Student: What is the target, and where does the binder sit on it?

Tutor: It is ClpS from the Rhizobium/Agrobacterium group, an adapter that delivers proteins to the ATP-dependent Clp protease. The site is a mostly helical surface with adjoining loops, mixing hydrophobic and charged side chains.

Student: The target sequence is: MANGTTVKPKTITTPKLERPKLYKVILFNDDYTPREFVTLVLKVVFRIGEDAGHRVMMTAHRLGSCVVIVCAKDIAETKVTEAMDLAKEAGFPLMFKAEPEE

The starting binder, a nanobody numbered sequentially along its chain, is: QVQLQESGGGLVQAGGSLRLSCAASGSVFSIGFAGWYRQAPGKQRELVAHSGDDGSTGYADSVKGRFTISRDNAKNTVYLQMNSLKPEDTAVYYCNAIIWLESGPYGSYWGQGTQVTVSS

How should I read the results?

Tutor: All structures and binding effects here are computed, and would need confirming by experiment. Each candidate is compared with the baseline, the best design so far.

Student: What does Phe33Trp do in the binder's CDR1?

Tutor: Phe33 rests against the target's Pro34, Glu36, Phe37, Leu40 and Phe92. Computed binding goes up, and this becomes the baseline. Tryptophan gives up Pro34 but reaches Ala90, so its larger ring probably fills this mostly hydrophobic patch better.

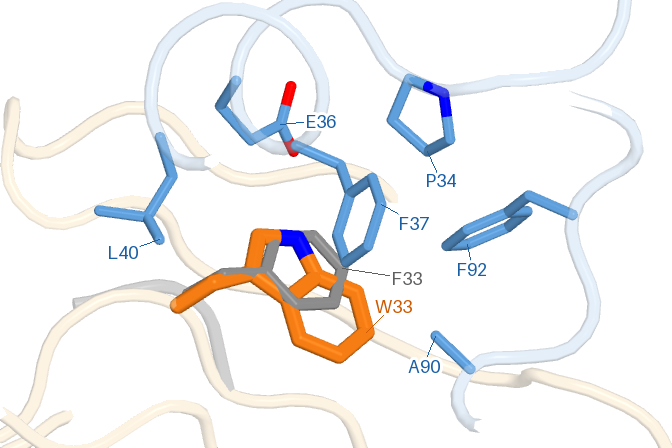
Phe33Trp near the target's Phe37, Leu40, Ala90 and Phe92, with the old side chain gray, the new one orange and target residues blue. Only one of the repeated predictions is pictured each time, with dashes for its possible hydrogen bonds; the text goes by what most predictions agree on, which may be fewer bonds.

Student: And Asp54Ser, in CDR2?

Tutor: Asp54 lies close to the target's Glu50, another negative charge. Computed binding rises, so the serine stays. It only grazes Glu50, and relief of repulsion is the likely benefit.

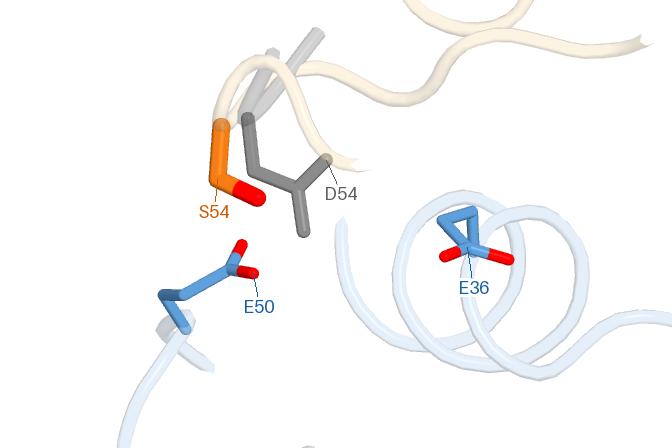
Asp54Ser with the target's Glu36 and Glu50.

Student: What about Ser56Thr, in the same loop?

Tutor: Ser56 sits against the target's Glu36. Computed binding holds level, and the baseline stands. Threonine makes the same contact, its extra methyl apparently adding little.

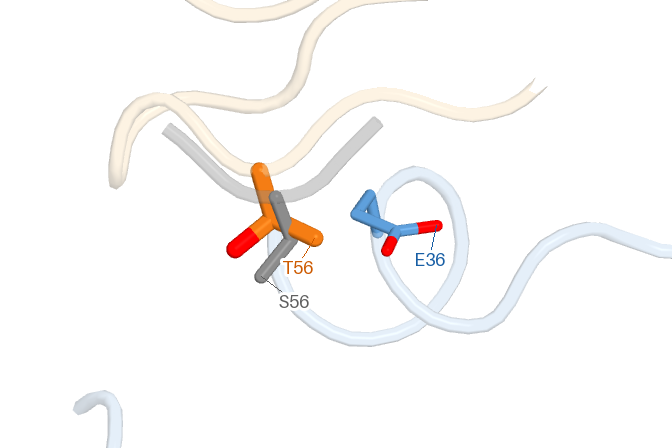
Ser56Thr beside the target's Glu36.

Student: How does Trp100Ile fare in CDR3?

Tutor: Trp100 covers the target's Lys43 and Val44. There is little change in computed binding, so tryptophan remains. Isoleucine only brushes Val44, while the binder's Ser108 and Trp110 gain hydrogen bonds to the target's Glu89, perhaps compensating.

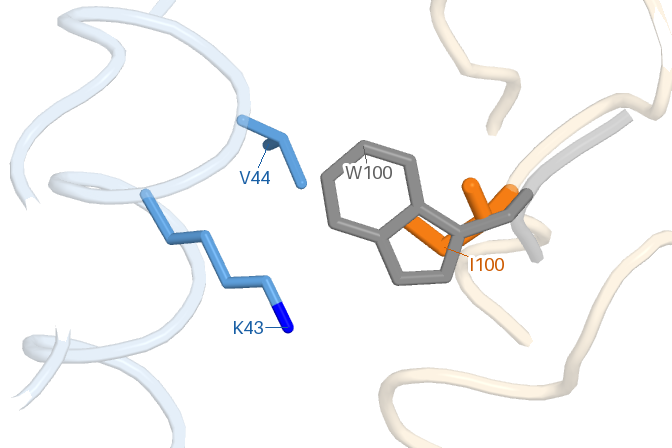
Trp100Ile with the target's Lys43 and Val44.

Student: What happens with Gly32Glu in CDR1?

Tutor: Gly32 has only glancing contact with the target's Leu40. Computed binding goes down, and the substitution is set aside. Glutamate meets Leu40 and forms a salt bridge with the target's Lys43, but the binder's Trp100 loses Lys43 and its Ile98 loses the target's Phe37. The new pairing may cost more packing than it repays.

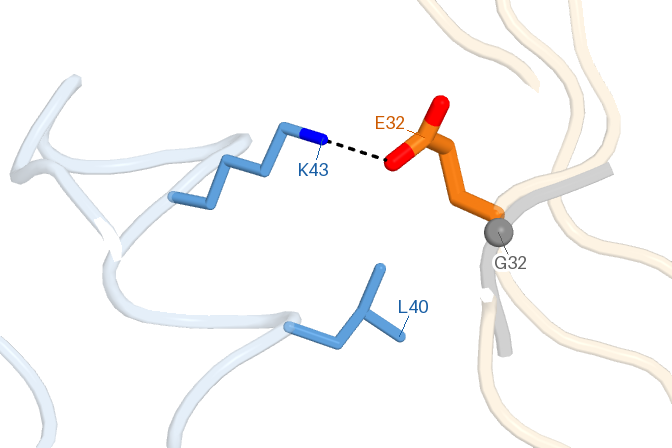
Gly32Glu with the target's Leu40 and Lys43.

Student: And Gly52Ala in CDR2?

Tutor: Gly52 skims the target's Glu36. With alanine, computed binding falls, so glycine stays. The methyl meets Glu36 while the binder's Trp33 and His50 lose their packing against it, suggesting there is little room here.

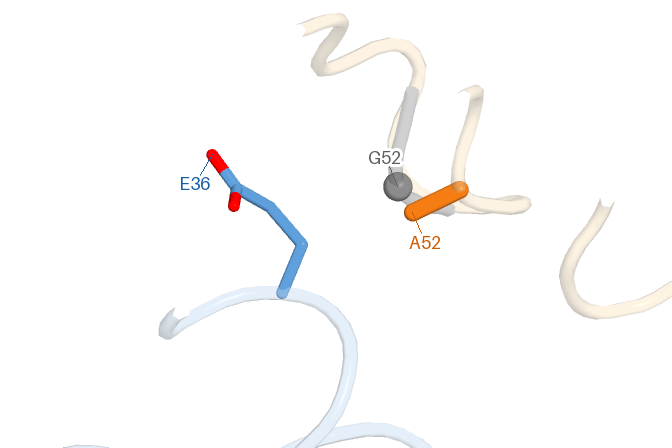
Gly52Ala beside the target's Glu36.

Student: What if Gly32Glu/Trp100Ile are combined?

Tutor: In the baseline, Gly32 grazes the target's Leu40, and Trp100 lies on its Lys43 and Val44. Computed binding goes up, and both are carried forward. Glu32 contacts Leu40 and pairs with Lys43, while Ile100 settles on Val44. In CDR2, Asp53 releases Lys43, and the backbone at 53 and 54 now hydrogen-bonds to the target's Glu36. Neither substitution helps alone, so the smaller isoleucine plausibly makes room for glutamate at Lys43.

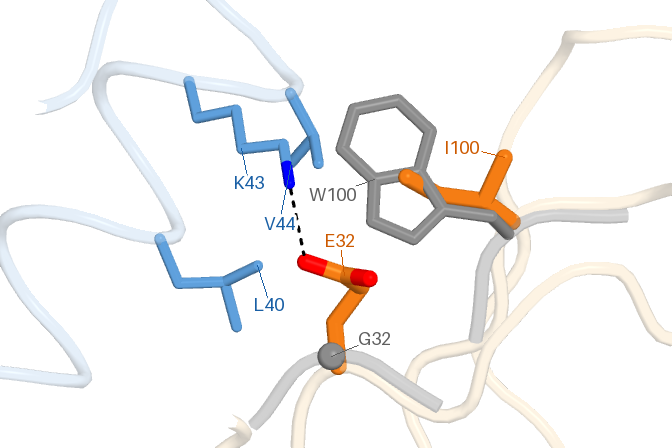
Gly32Glu/Trp100Ile with the target's Leu40, Lys43 and Val44.

Student: What comes of Trp33Arg/Ser108Tyr?

Tutor: Trp33 occupies the patch around the target's Phe37, Leu40 and Phe92, and Ser108 in CDR3 hydrogen-bonds to its Glu89. Computed binding drops sharply, and the pair is discarded. No reliable bound arrangement emerges, so new contacts cannot be read. A charge in the hydrophobic patch could be costly, as could a bulky ring at 108, but their effects cannot be separated.

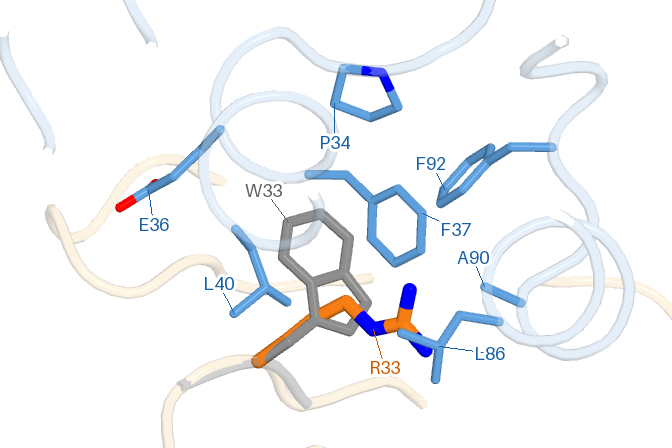
Trp33Arg, laid onto the earlier design's pose, near the target's Phe37, Leu40 and Phe92.

Student: What about Ser108Ala alone?

Tutor: That removes the hydroxyl bonded to the target's Glu89. Computed binding declines, and serine is retained. Alanine scarcely reaches the target's Leu86 and Glu89, so the missing hydrogen bond is the likely cost.

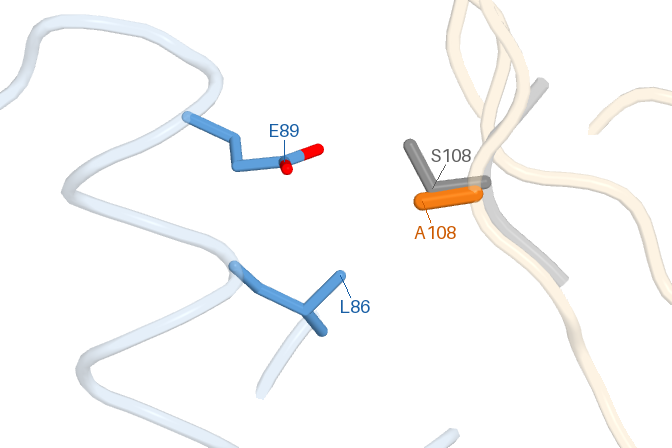
Ser108Ala with the target's Leu86 and Glu89.

Student: How does Glu32Asp/Ser56Arg compare?

Tutor: Glu32 touches the target's Leu40 and pairs with its Lys43, while Ser56 hydrogen-bonds to its Glu36. Computed binding is about the same, leaving the baseline in place. Asp32 keeps the salt bridge but loses Leu40, and Arg56 leans on Glu36 without forming a salt bridge. CDR2 trades its backbone bonds to Glu36 for other polar contacts, apparently an even exchange.

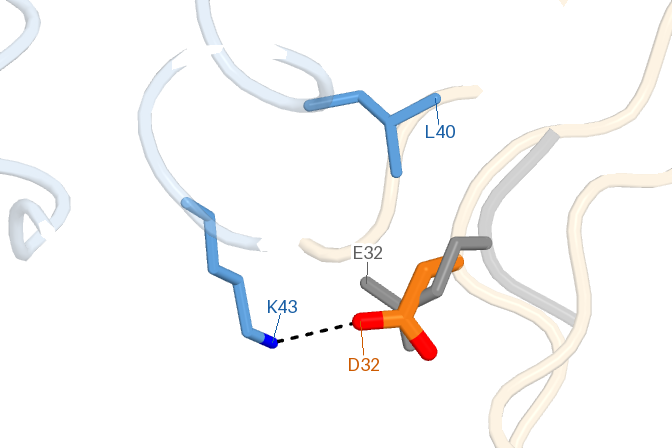
Glu32Asp with the target's Leu40 and Lys43.

Student: And Asp53Leu/Pro105Gly?

Tutor: Asp53 in CDR2 holds the target's Glu36 through its backbone, and Pro105 in CDR3 makes no lasting target contact. Computed binding climbs, making this the baseline. Leu53 keeps the backbone bond, Gly105 still has no steady contact, and the binder's Ile98 regains the target's Phe37. Removing a negative charge near Glu36 may help, or glycine may let CDR3 settle, but neither can be credited alone.

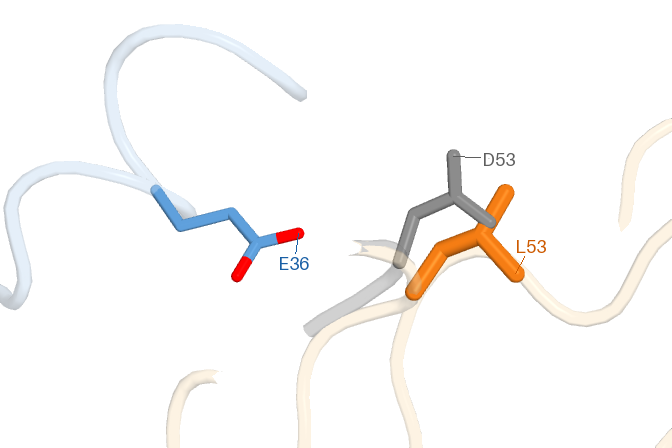
Asp53Leu beside the target's Glu36.

Student: What does Gly52Asp do?

Tutor: Gly52 is again just within reach of the target's Glu36. Computed binding goes down steeply, so glycine remains. Aspartate presses on Glu36, the binder's Leu53 loses its backbone bond, and its Trp33 loses the target's Pro34 and Glu36. As with alanine, crowding seems likely, here perhaps compounded by like charges.

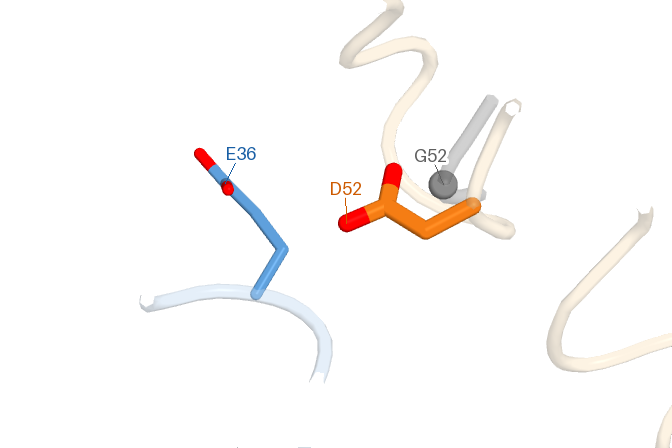
Gly52Asp beside the target's Glu36.

Student: How about Leu53Val?

Tutor: Leu53 bonds to the target's Glu36 through its backbone. Computed binding hardly moves, and leucine stays. Valine preserves that bond, which fits a contact that needs no particular side chain.

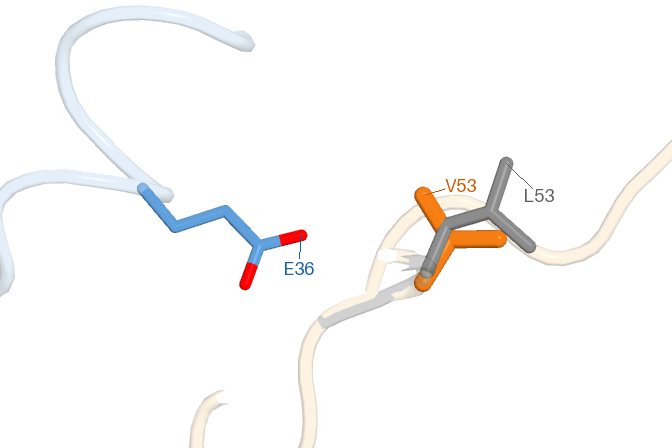
Leu53Val beside the target's Glu36.

Student: And His50Tyr, in CDR2?

Tutor: The binder's His50 lies against the target's Pro34 and Phe92. The result is essentially unchanged computed binding, so histidine is kept. Tyrosine covers the same residues, suggesting either ring serves.

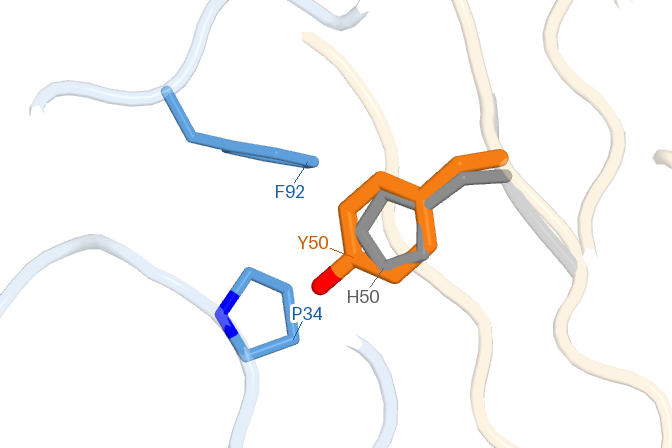
His50Tyr with the target's Pro34 and Phe92.

Student: What happens with Ser56Asp/Tyr106Asp?

Tutor: Ser56 hydrogen-bonds to the target's Glu36. Tyr106 in CDR3 rests on the target's Val44 and Leu86 and hydrogen-bonds to its Glu82. Computed binding falls a long way, and neither is kept. Asp56 puts a like charge beside Glu36. Asp106 retains Val44 and gains a salt bridge with the target's Arg47, but loses Leu86 and Glu82. Repulsion and lost packing may both contribute.

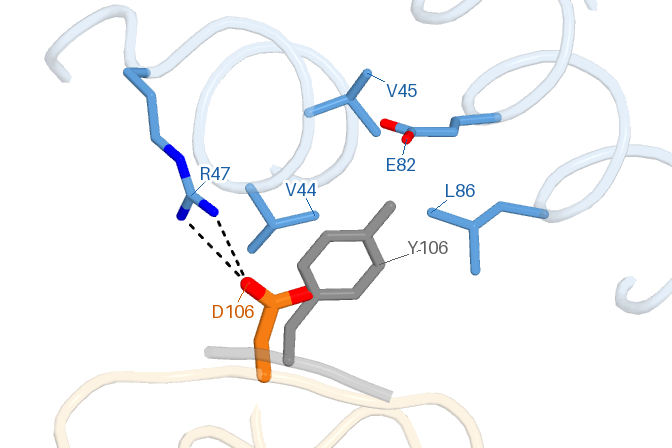
Tyr106Asp with the target's Val44, Arg47, Glu82 and Leu86.

Student: What about Glu32Trp?

Tutor: Glu32 has its contact with the target's Leu40 and its salt bridge to Lys43. Computed binding goes down heavily, so glutamate stays. Tryptophan spreads over the target's Leu40, Lys43 and Val44, and the binder's Ile100 loses Val44. The added bulk apparently cannot replace the charge pairing.

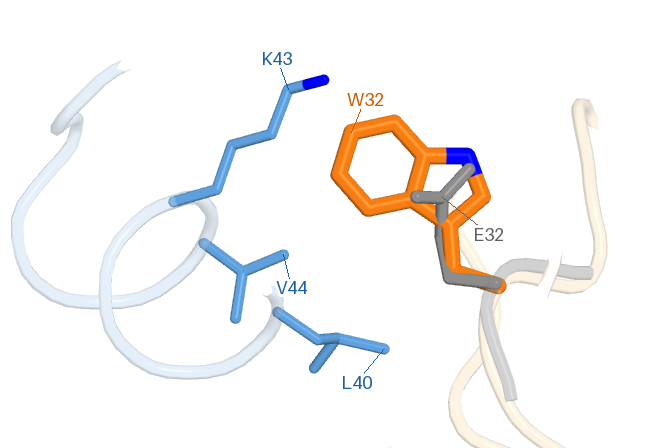
Glu32Trp with the target's Leu40, Lys43 and Val44.

Student: And Glu32Asp by itself?

Tutor: It shortens that same side chain at the target's Leu40 and Lys43. Computed binding stays level, and the baseline holds. Aspartate keeps both interactions. The binder's Ile100 loses the target's Val44 here too, so that loss alone is unlikely to explain the tryptophan result.

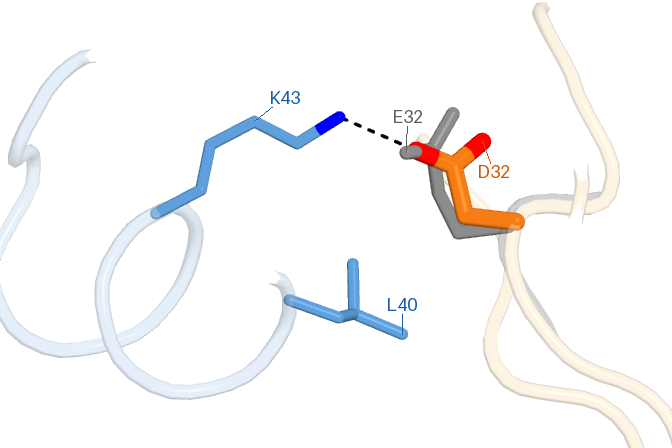
Glu32Asp with the target's Leu40 and Lys43.

Student: How does Tyr106Gln fare?

Tutor: Tyr106 spans the target's Val44, Leu86 and Glu82. Down goes computed binding, and tyrosine is retained. Glutamine touches only Val44, presumably lacking the ring's breadth and the hydroxyl's reach.

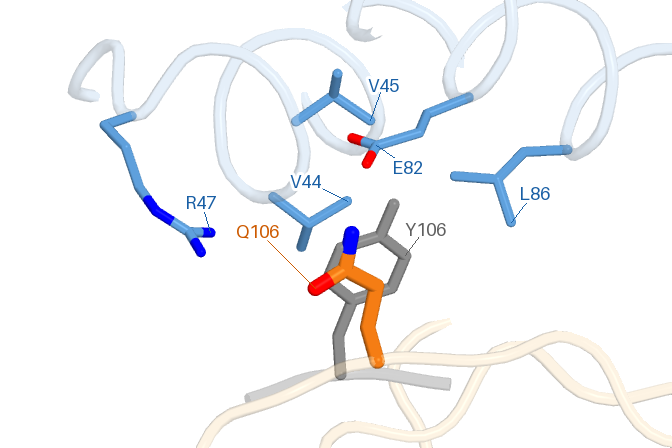
Tyr106Gln with the target's Val44, Glu82 and Leu86.

Student: What does Ser54Ile do?

Tutor: Ser54 hydrogen-bonds to the target's Glu36 through both backbone and side chain. Computed binding is much as before, so serine stays. Isoleucine keeps the backbone bond and leans on Glu36. The binder's Gly55 adds a backbone bond to Glu36 as its Ser56 loses a hydrogen bond there, so the changes seem to balance.

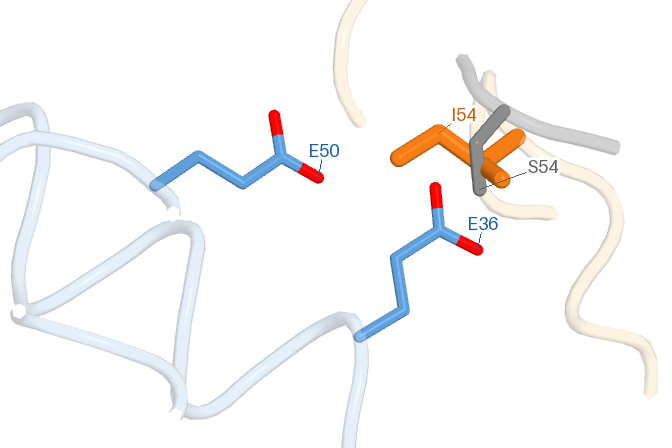
Ser54Ile with the target's Glu36 and Glu50.

Student: Which design is best overall?

Tutor: The one carrying Gly32Glu/Phe33Trp/Asp53Leu/Asp54Ser/Trp100Ile/Pro105Gly. Its computed binding is far above the starting design's, and its interface is confidently predicted. Its sequence is: QVQLQESGGGLVQAGGSLRLSCAASGSVFSIEWAGWYRQAPGKQRELVAHSGLSGSTGYADSVKGRFTISRDNAKNTVYLQMNSLKPEDTAVYYCNAIIILESGGYGSYWGQGTQVTVSS

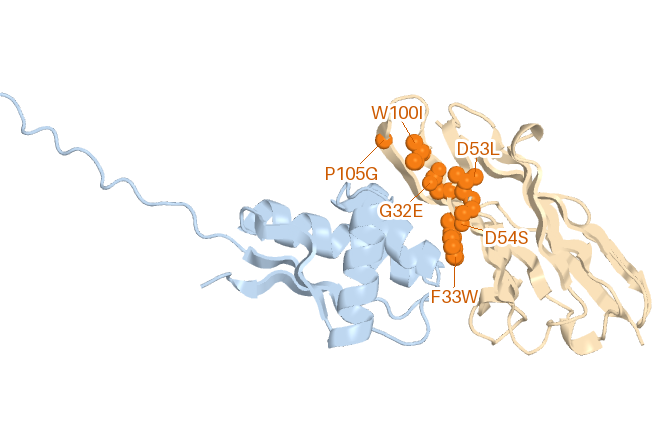
The whole final complex, with the target pale blue, the binder pale orange and side chains that differ from the start as orange spheres.

Student: So what does this target want from a binder?

Tutor: The predictions favor a large aromatic at binder position 33, on the hydrophobic patch around the target's Phe37, Leu40 and Phe92. The binder's Ile98, a ring at 50, and framework residues Tyr37 and Leu47 pack around it, though of these only 50 is varied. They also favor an acid at 32 for the target's Lys43, provided the smaller isoleucine replaces tryptophan at 100. Tyrosine suits 106, spanning the target's Val44, Leu86 and Glu82, and serine suits 108, bonding to its Glu89.

Around the target's Glu36, the predictions favor glycine at binder position 52 and uncharged residues at 53, 54 and 56, with some freedom of shape. They argue against acids in this stretch of CDR2, a side chain at 52, a bulky aromatic at 32, and giving up the ring at 106 or the hydroxyl at 108.